# Designing a minibinder for a winged helix-turn-helix regulator

The target is a winged helix-turn-helix transcriptional regulator from Cyanophyceae.

Target sequence: MPKSSSRVRFPASYLGQLTQLLQLLSDETRLSLVLWLAQGESSVSELCAELKLPQSTVSHHLGLLRLAGLVQSRRQGRQVYYHINQVLWRRMASSFFDHLPEGEVRRLTLDRFVIQELP

Starting binder sequence: SKKEKKKLREAFAKEFSKFLKELKKEGLEEKIEKALAAVAFLFRFILNSSAGESPEALERYLEAFKEFFKSAKS

Modelled complex:
């Protein structure tokens, strides 16, 4: 018998998204930027100050995140602001949990946490 | 309380990055289930942060991830 999770089927494009997500967020700086932006929009200047990183470094990582669609930017005057792409994140999470097999992974993540409805 | 959330975000980023680094050292069959669990924790942490969850809630998610990480080593 296959394991309890053996019947998981993600669309190929979705598996590509998950792979890209993990590759991008395996860098601690990029993960920190996403986590900071998850709580609210920030300017590049604020991110540099809060993370204590040079602007060239922050801008580089934000560029990679933006090209992947994980964050979005807007210009206001001479400032550039970033925020997480909430629509994409909600869609990825909803699709992931809808396809998550019953079994050990589901028990480890669902039974130990308060489950929040996705916004 | 922004200070508390900042510390929790930094701790999660550190633990998550460490977990992915350790995952590379394991066999492929073990990686798949552990990778899926890691994605679940990531989505929960990101979305709860975006929803304005309390530091206490974020701390619970961080502690649960640490427990998962510890059990995944065995």
């Amino acid at each position: 018998m296959p394991k309890s999770s053996s019947r998981v089927r993600f669309p190929a494009s979705y598996l590509g998204q998950l792979t890209q997500l993990l590759q991008l967020l395996s860098d601690e700086t990029r993960l920190s930027l996403v986590l900071w932006l998850a709580q609210g929009e920030s300017s590049v200047s604020e991110l540099c100050a809060e993370l204590k990183l040079p602007q060239s470094t922050v801008s580089h990582h934000l560029g990679l995140l933006r090209l992947a669609g994980l964050v979005q930017s807007r210009r206001q005057g001479r400032q550039v602001y970033y925020h997480i792409n909430q629509v994409l994140w909600r869609r990825m999470a909803s699709s992931f949990f809808d396809h998550l097999p019953e079994g050990e992974v589901r028990r480890l993540t669902l039974d130990r946490f308060v489950i929040q409805e996705l916004p | 309380s922004k200070k508390e959330k900042k510390k929790l975000r930094e701790a999660f980023a550190k633990e998550f990055s460490k977990f992915l680094k350790e995952l590379k050292k394991e066999g492929l069959e073990e990686k798949i289930e552990k990778a899926l669990a890691a994605v679940a924790f990531l989505f929960r942490f990101i979305l709860n942060s975006s929803a304005g969850e309390s530091p206490e809630a974020l701390e619970r998610y961080l502690e649960a991830f640490k427990e998962f990480f510890k059990s995944a080593k065995s």

Every structure and binding effect described here is computed, and none has been measured.

## Round 1

Our parent, meaning the best design so far, is at first the starting binder. Consider A13->N/L36->A. Binder A13, on helix 1, touches target L31, while L36, on helix 2, rests against target F10 and F96. Does the pair raise, lower, or preserve binding?

Result: It lowers predicted binding. N13 keeps target L31, adds L35 and hydrogen-bonds to S32, but binder A36 only grazes target L18 and L100. Lost packing against the aromatic rings may outweigh the new hydrogen bond, though neither mutation is tested alone.

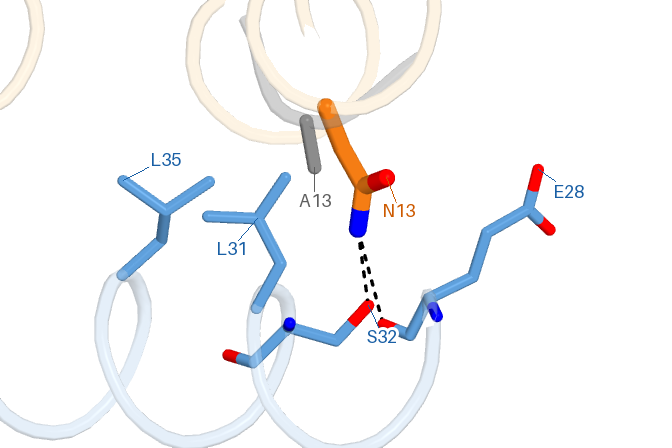
A13->N near target E28, L31, S32 and L35, with the old side chain gray, the new one orange and target residues blue. Each close-up shows one of several predicted models, with close polar atoms joined by dashes; the text follows the consensus of the predictions, so the two can differ.

## Round 2

On binder helix 2, E33 has no steady partner, while I46 sits against target V34 and W89. Would E33->Y/I46->M hurt how this binder sticks?

Result: Yes, it is predicted to hurt badly. The binder can no longer be placed reliably on the target, so we have no new contacts to read. Losing either the charge or the compact branched side chain could be responsible.

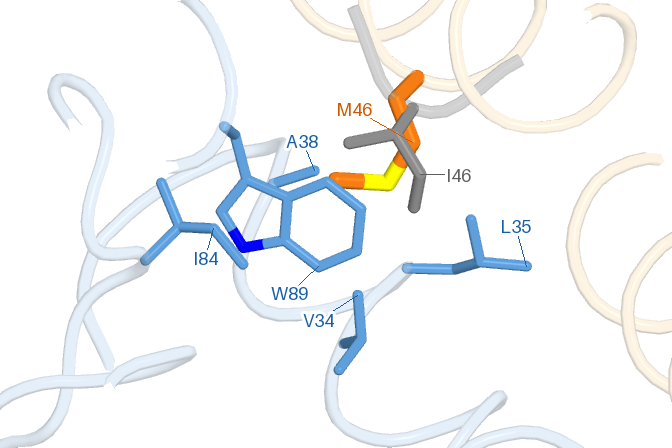
I46->M among target V34, L35, A38, I84 and W89.

## Round 3

E33->V by itself replaces that same binder glutamate, which lacks a consistent contact, with a small hydrophobic residue. Should it count as a gain-of-binding variant?

Result: No, predicted binding falls sharply. V33 finds no steady partner either, and binder K6 loses its packing against target W36. These contacts do not explain so large a drop, but both substitutions at position 33 remove a negative charge, which may matter.

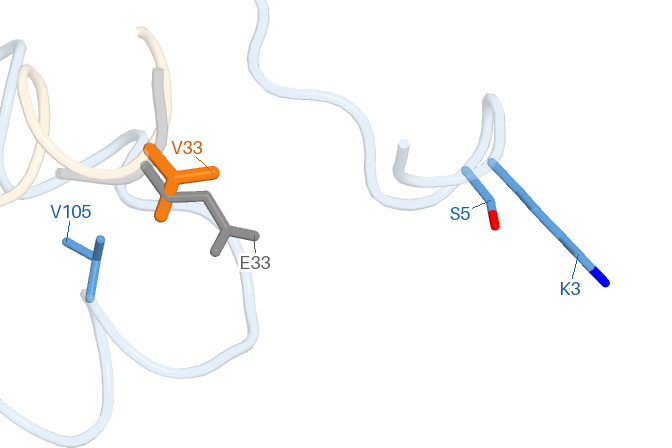
E33->V with target K3, S5 and V105.

## Round 4

Consider S17->T, which adds a methyl group to a helix 1 serine that touches target E28. Does it raise, lower, or preserve binding?

Result: It raises predicted binding greatly, and this design becomes the parent. T17 keeps target E28 and also reaches S26, D27 and L31. The methyl probably fills a small gap at the surface while the hydroxyl remains compatible with the polar neighbors.

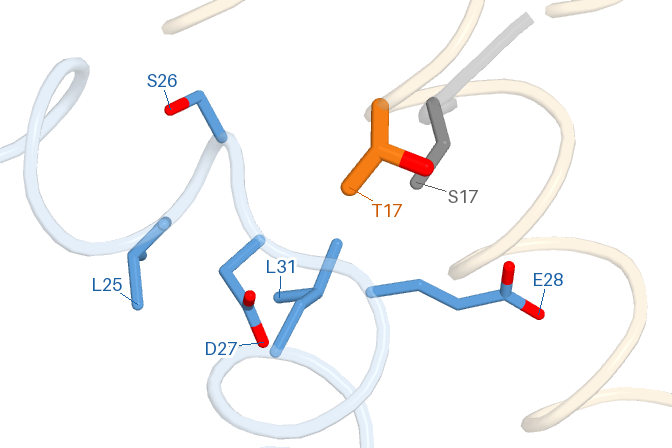
S17->T beside target S26, D27, E28 and L31.

## Round 5

On binder helix 1, R9 lies along target L35 and W36 and hydrogen-bonds to Q39. Binder F12 also touches target L35. Would R9->M/F12->K weaken binding?

Result: Yes, a large loss is predicted, with no dependable arrangement of the complex. Methionine cannot donate arginine's hydrogen bond, and lysine puts a charge where a ring met leucine. Either change, or both, could account for the loss.

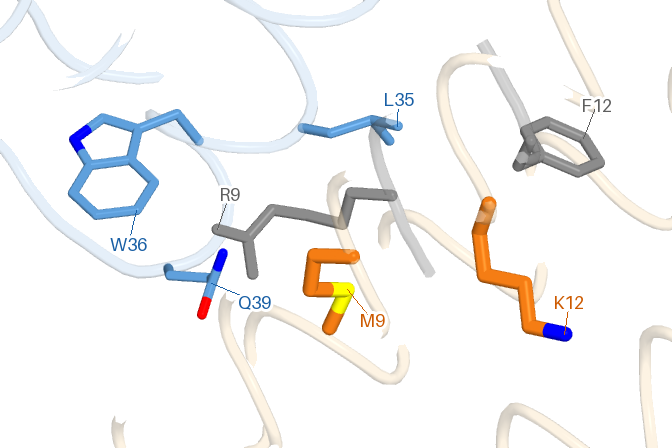
R9->M/F12->K with target L35, W36 and Q39.

## Round 6

Binder V39, on helix 2, nestles against target L22 and F96. Should V39->R be considered a gain-of-binding variant?

Result: No, it is predicted to lose binding. R39 hydrogen-bonds to target Y14 and the M92 backbone and touches L18 and F96. The binder shifts, gaining some contacts while its F16, A40 and L42 lose target L22, F96 and L25, respectively. Accommodating a long, charged side chain seems to cost more than the hydrogen bonds return.

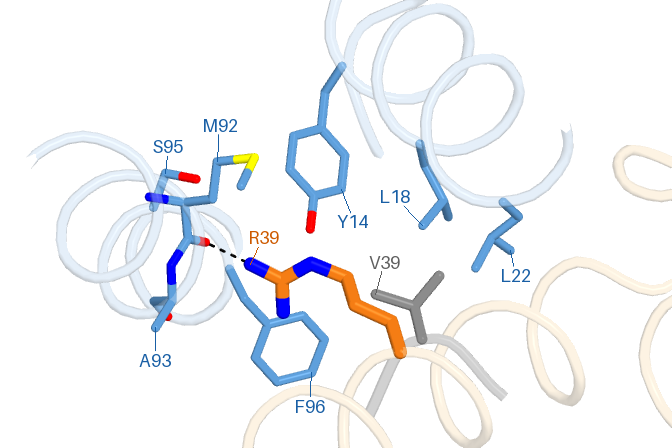
V39->R among target Y14, L18, L22, M92 and F96.

## Round 7

Consider F43->W/R44->Y on helix 2. Binder F43 occupies a pocket formed by target L18, L21, W89, M92, A93, F96 and F97, while R44 has no stable contact in this parent. Does binding rise, fall, or hold?

Result: It falls steeply in the prediction, and the binder's position becomes uncertain. Tryptophan may be too bulky for the pocket, although we cannot separate its effect from the tyrosine's.

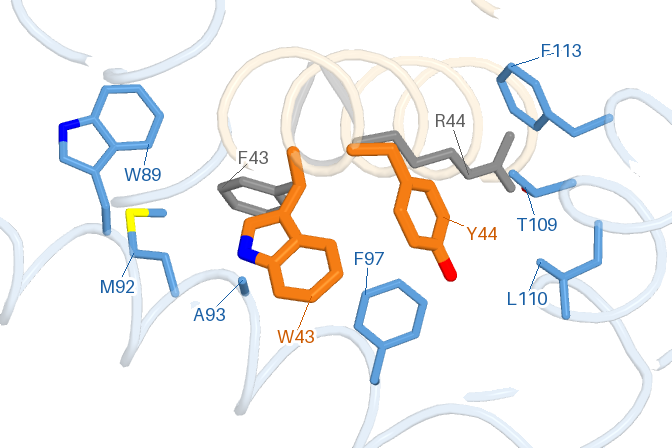
F43->W/R44->Y with target W89, M92, A93, F97, L110 and F113.

## Round 8

Binder K14, on helix 1, only brushes target E28. Would the charge reversal K14->E hurt binding?

Result: Yes, it is predicted to hurt. E14 still just brushes target E28, and binder R44 picks up target V114. Repulsion between the glutamates is the likely cause, since charges interact without needing tight contact.

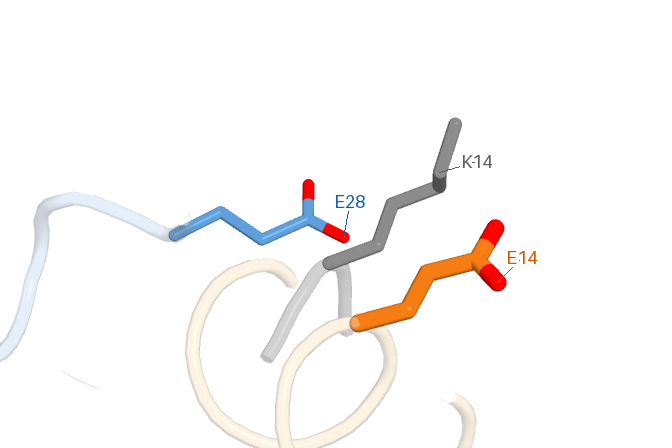
K14->E beside target E28.

## Round 9

On binder helix 2, S50 hydrogen-bonds to the backbone of target A38, and A51 has no regular partner. Is S50->M/A51->D a gain-of-binding variant?

Result: Yes, it gains predicted binding, and both mutations join T17 in the parent. M50 lies against target A38, I84, Q86, W89 and R90, while binder D51 forms a salt bridge with that arginine. Binder L47 also gains target A93. The broader packing and the charge pair may both contribute.

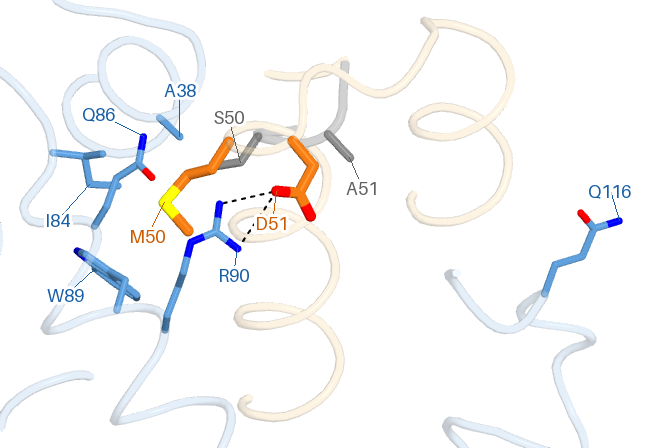
S50->M/A51->D among target A38, I84, Q86, W89 and R90.

## Round 10

Consider L36->F. In the current parent, this helix 2 leucine contacts target F10 and V105. Does an aromatic ring raise, lower, or preserve binding?

Result: It roughly preserves predicted binding, so the parent keeps leucine. F36 meets target F10, L15 and L18. Taken with round 1, this suggests that the site accepts different large hydrophobic side chains, while alanine may be too small.

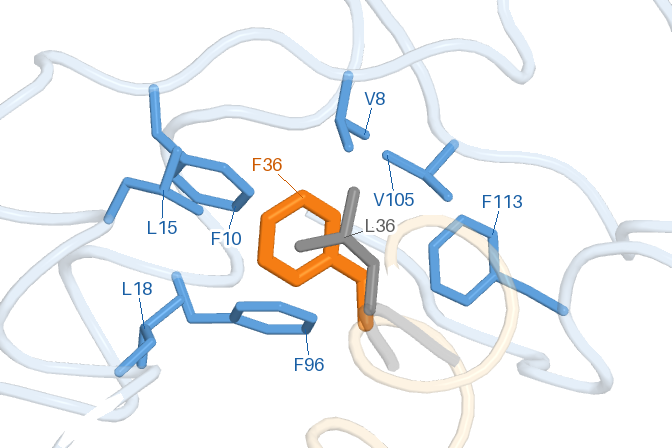
L36->F near target F10, L15, L18 and V105.

## Round 11

Binder T17 now touches target S26 and E28, and binder M50 spans target A38, I84, Q86, W89 and R90. Would T17->S/M50->I loosen the binder's hold?

Result: Yes, weaker binding is predicted. S17 retains only target E28. I50 touches target A38, I84 and Q86 and makes a backbone hydrogen bond with A38, but misses W89 and R90. Round 4 implicates the return to serine, and isoleucine's shorter reach may add to the cost.

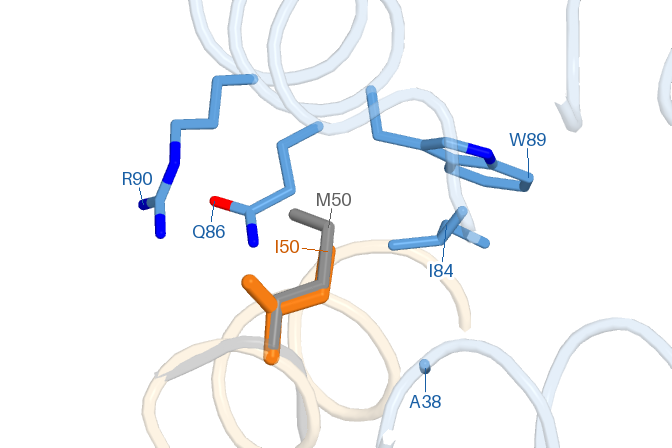
M50->I with target A38, I84, Q86, W89 and R90.

## Round 12

Return to binder F43, enclosed by target L18, L21, W89, M92, A93, F96 and F97. Should F43->L count as a gain-of-binding variant?

Result: No, the predicted effect is neutral, and F43 stays. L43 reaches only target W89, A93 and F96, yet that appears sufficient. The pocket seems to tolerate a somewhat smaller hydrophobic occupant, whereas round 7 hints at a limit on larger ones.

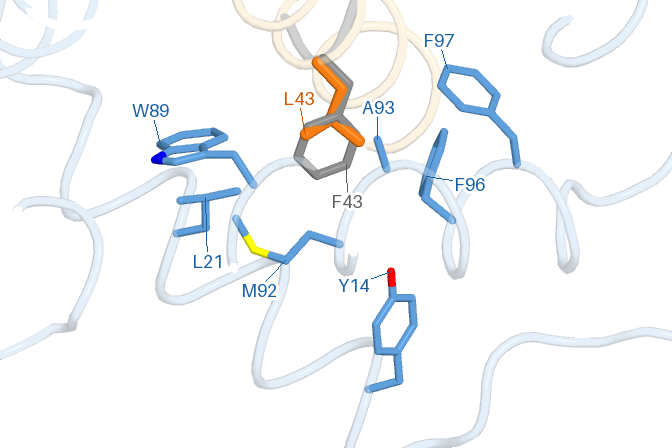
F43->L among target L21, W89, M92, A93, F96 and F97.

## Round 13

Consider R44->L/Y61->E. Binder R44 now lies against target F97, L110 and I115, and binder Y61, on helix 3, also touches I115. Is binding raised, lowered, or preserved?

Result: It is preserved in the prediction, and the parent stands. L44 keeps target F97 and I115, while E61 makes no lasting contact. Arginine's charge and tyrosine's ring both look dispensable, unless opposing effects cancel.

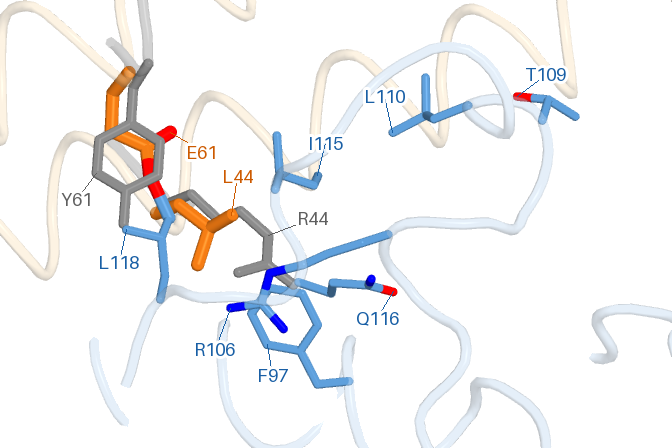
R44->L/Y61->E near target F97, L110 and I115.

## Round 14

On binder helix 2, F41 contacts target T109 and I115, and I46 contacts target V34 and W89. Would F41->V/I46->T hurt how the binder sticks?

Result: Yes, it is expected to hurt severely. V41 has no steady target contact, T46 keeps only target W89, and binder Y61 loses target I115. Both mutations remove hydrophobic surface, a plausible cause, though their shares are unknown.

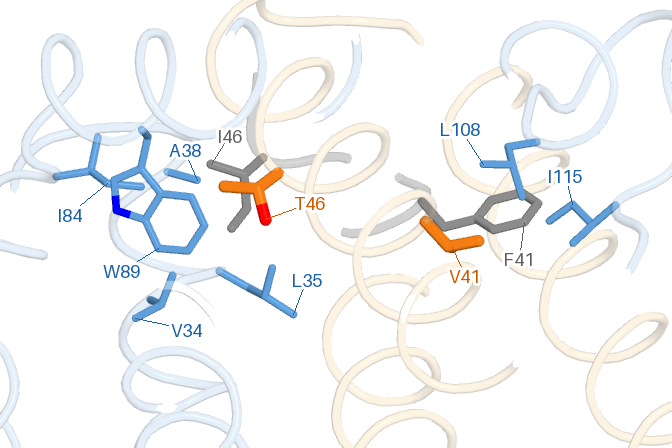
F41->V/I46->T with target V34, W89, L108 and I115.

## Round 15

In this parent, F12 on helix 1 makes only glancing contact with target L35. Should F12->W be considered a gain-of-binding variant?

Result: No, computed binding is about the same, and F12 stays. W12 leans on target L31, and binder L42 gains target L21 and W89. There appears to be room for a larger ring, but little benefit from it.

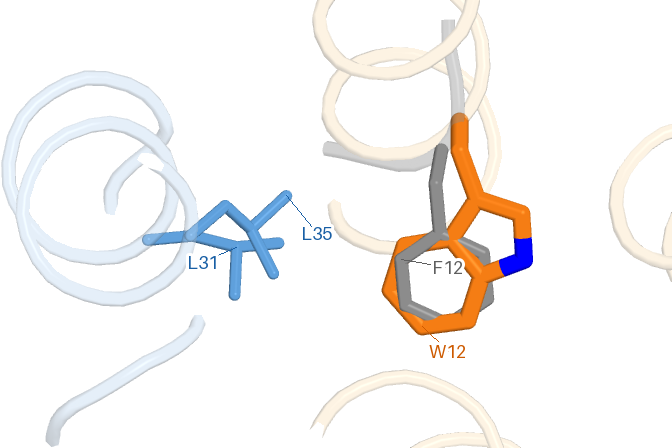
F12->W beside target L31 and L35.

## Round 16

Consider F12->L, which swaps the same ring, lightly touching target L35, for an aliphatic side chain. Does it raise, lower, or preserve binding?

Result: It lowers predicted binding greatly, even though L12 settles against target L35. Contacts change elsewhere: some appear, while binder A40, F43 and Y61 lose target T109, L18 and I115, respectively. The local contact does not explain the drop. An aromatic ring here may help hold the binder's helices in position.

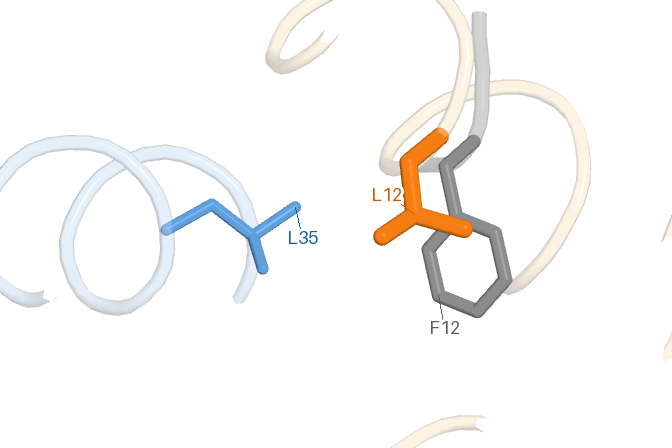
F12->L beside target L35.

## Round 17

Binder S49, on helix 2, touches target A38, and binder A64, on helix 3, touches target I115. Would S49->V/A64->E hurt binding?

Result: No, it is actually predicted to help, and both mutations enter the parent. V49 covers target A38 and Q39, while binder E64 and Y61 no longer engage target I115. Valine's added packing is a plausible source of the gain, but the glutamate could also contribute.

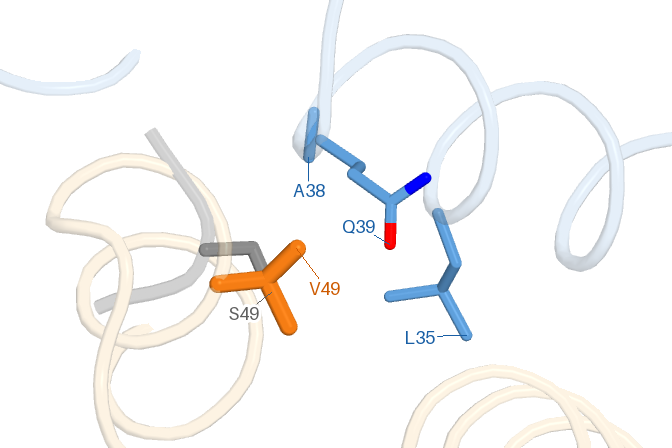
S49->V near target L35, A38 and Q39.

## Round 18

Binder F16, on helix 1, rests on target L22 and L31, and binder V39 meets target L22 and F96. Is F16->N/V39->P a gain-of-binding variant?

Result: No, it suffers a large predicted loss. N16 keeps only target L31, and binder T17 loses target S26, E28 and L31. P39 retains valine's partners, but proline lacks the backbone hydrogen that a helix uses for bonding. Helix strain and the missing aromatic ring are both possible causes.

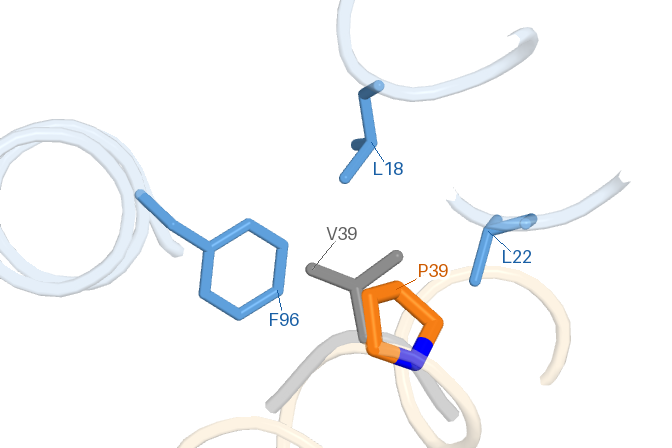
V39->P with target L18, L22 and F96.

## Round 19

Consider L20->V/F68->L. Binder L20, on helix 1, touches target L22 and S26, while binder F68, on helix 3, has no consistent target contact. Does binding rise, fall, or hold?

Result: It holds about level in the prediction, so the parent is unchanged. V20 keeps the same partners and L68 reaches target F113, while binder F43 loses target F97. The smaller hydrophobic residues seem to be adequate substitutes.

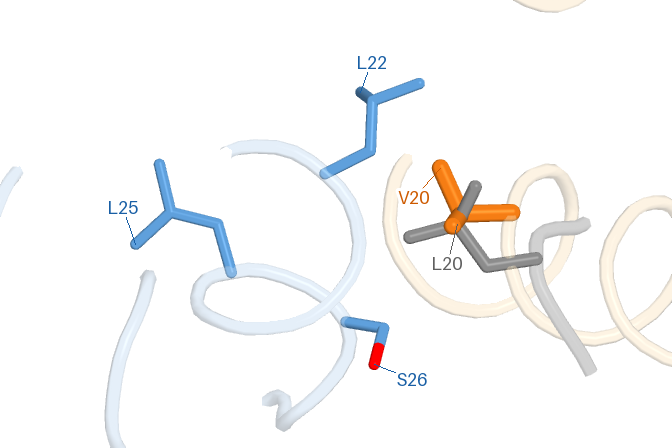
L20->V beside target L22, L25 and S26.

## What the predictions favor

The best design comes from round 17. It carries S17->T/S49->V/S50->M/A51->D/A64->E and is predicted to bind far better than the start, with a confidently modelled interface.

Final binder sequence: SKKEKKKLREAFAKEFTKFLKELKKEGLEEKIEKALAAVAFLFRFILNVMDGESPEALERYLEEFKEFFKSAKS

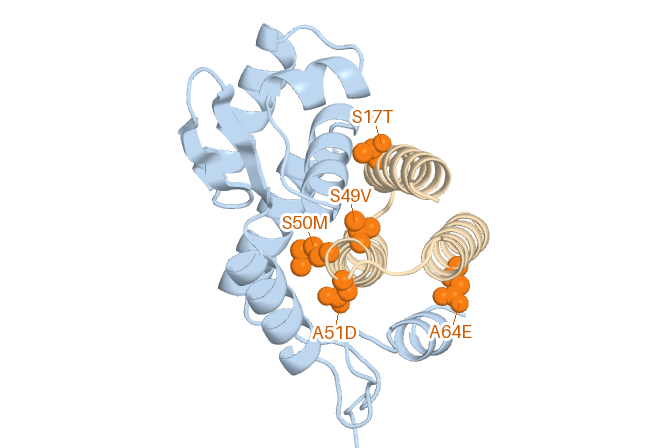
The whole final complex, with the target pale blue, the binder pale orange and side chains that differ from the start as orange spheres.

The predictions favor a hydrophobic face on binder helix 2: leucine or phenylalanine at 36, compact valine at 39, and phenylalanine or leucine at 43, against target W89, A93 and F96. Binder F41 and I46 are worth keeping, though the evidence comes from paired mutations. Farther along, binder V49 and M50 extend the packing around target A38, and binder D51 pairs with target R90. These three also arrive in paired mutations.

On binder helix 1, threonine at 17 gives the clearest single predicted gain. Position 12 favors an aromatic ring, and position 14 favors lysine over glutamate near target E28. Binder R9 and F16 also appear worth retaining. So does E33 on helix 2, which forms a salt bridge with target R7 in the final model, a possible explanation for its sensitivity.

The predictions argue against arginine at binder position 39, leucine at 12, glutamate at 14 and loss of the acid at 33. More tentatively, they discourage proline within helix 2, an oversized residue at 43, and small or polar replacements along the hydrophobic face, even when a design gains a hydrogen bond elsewhere.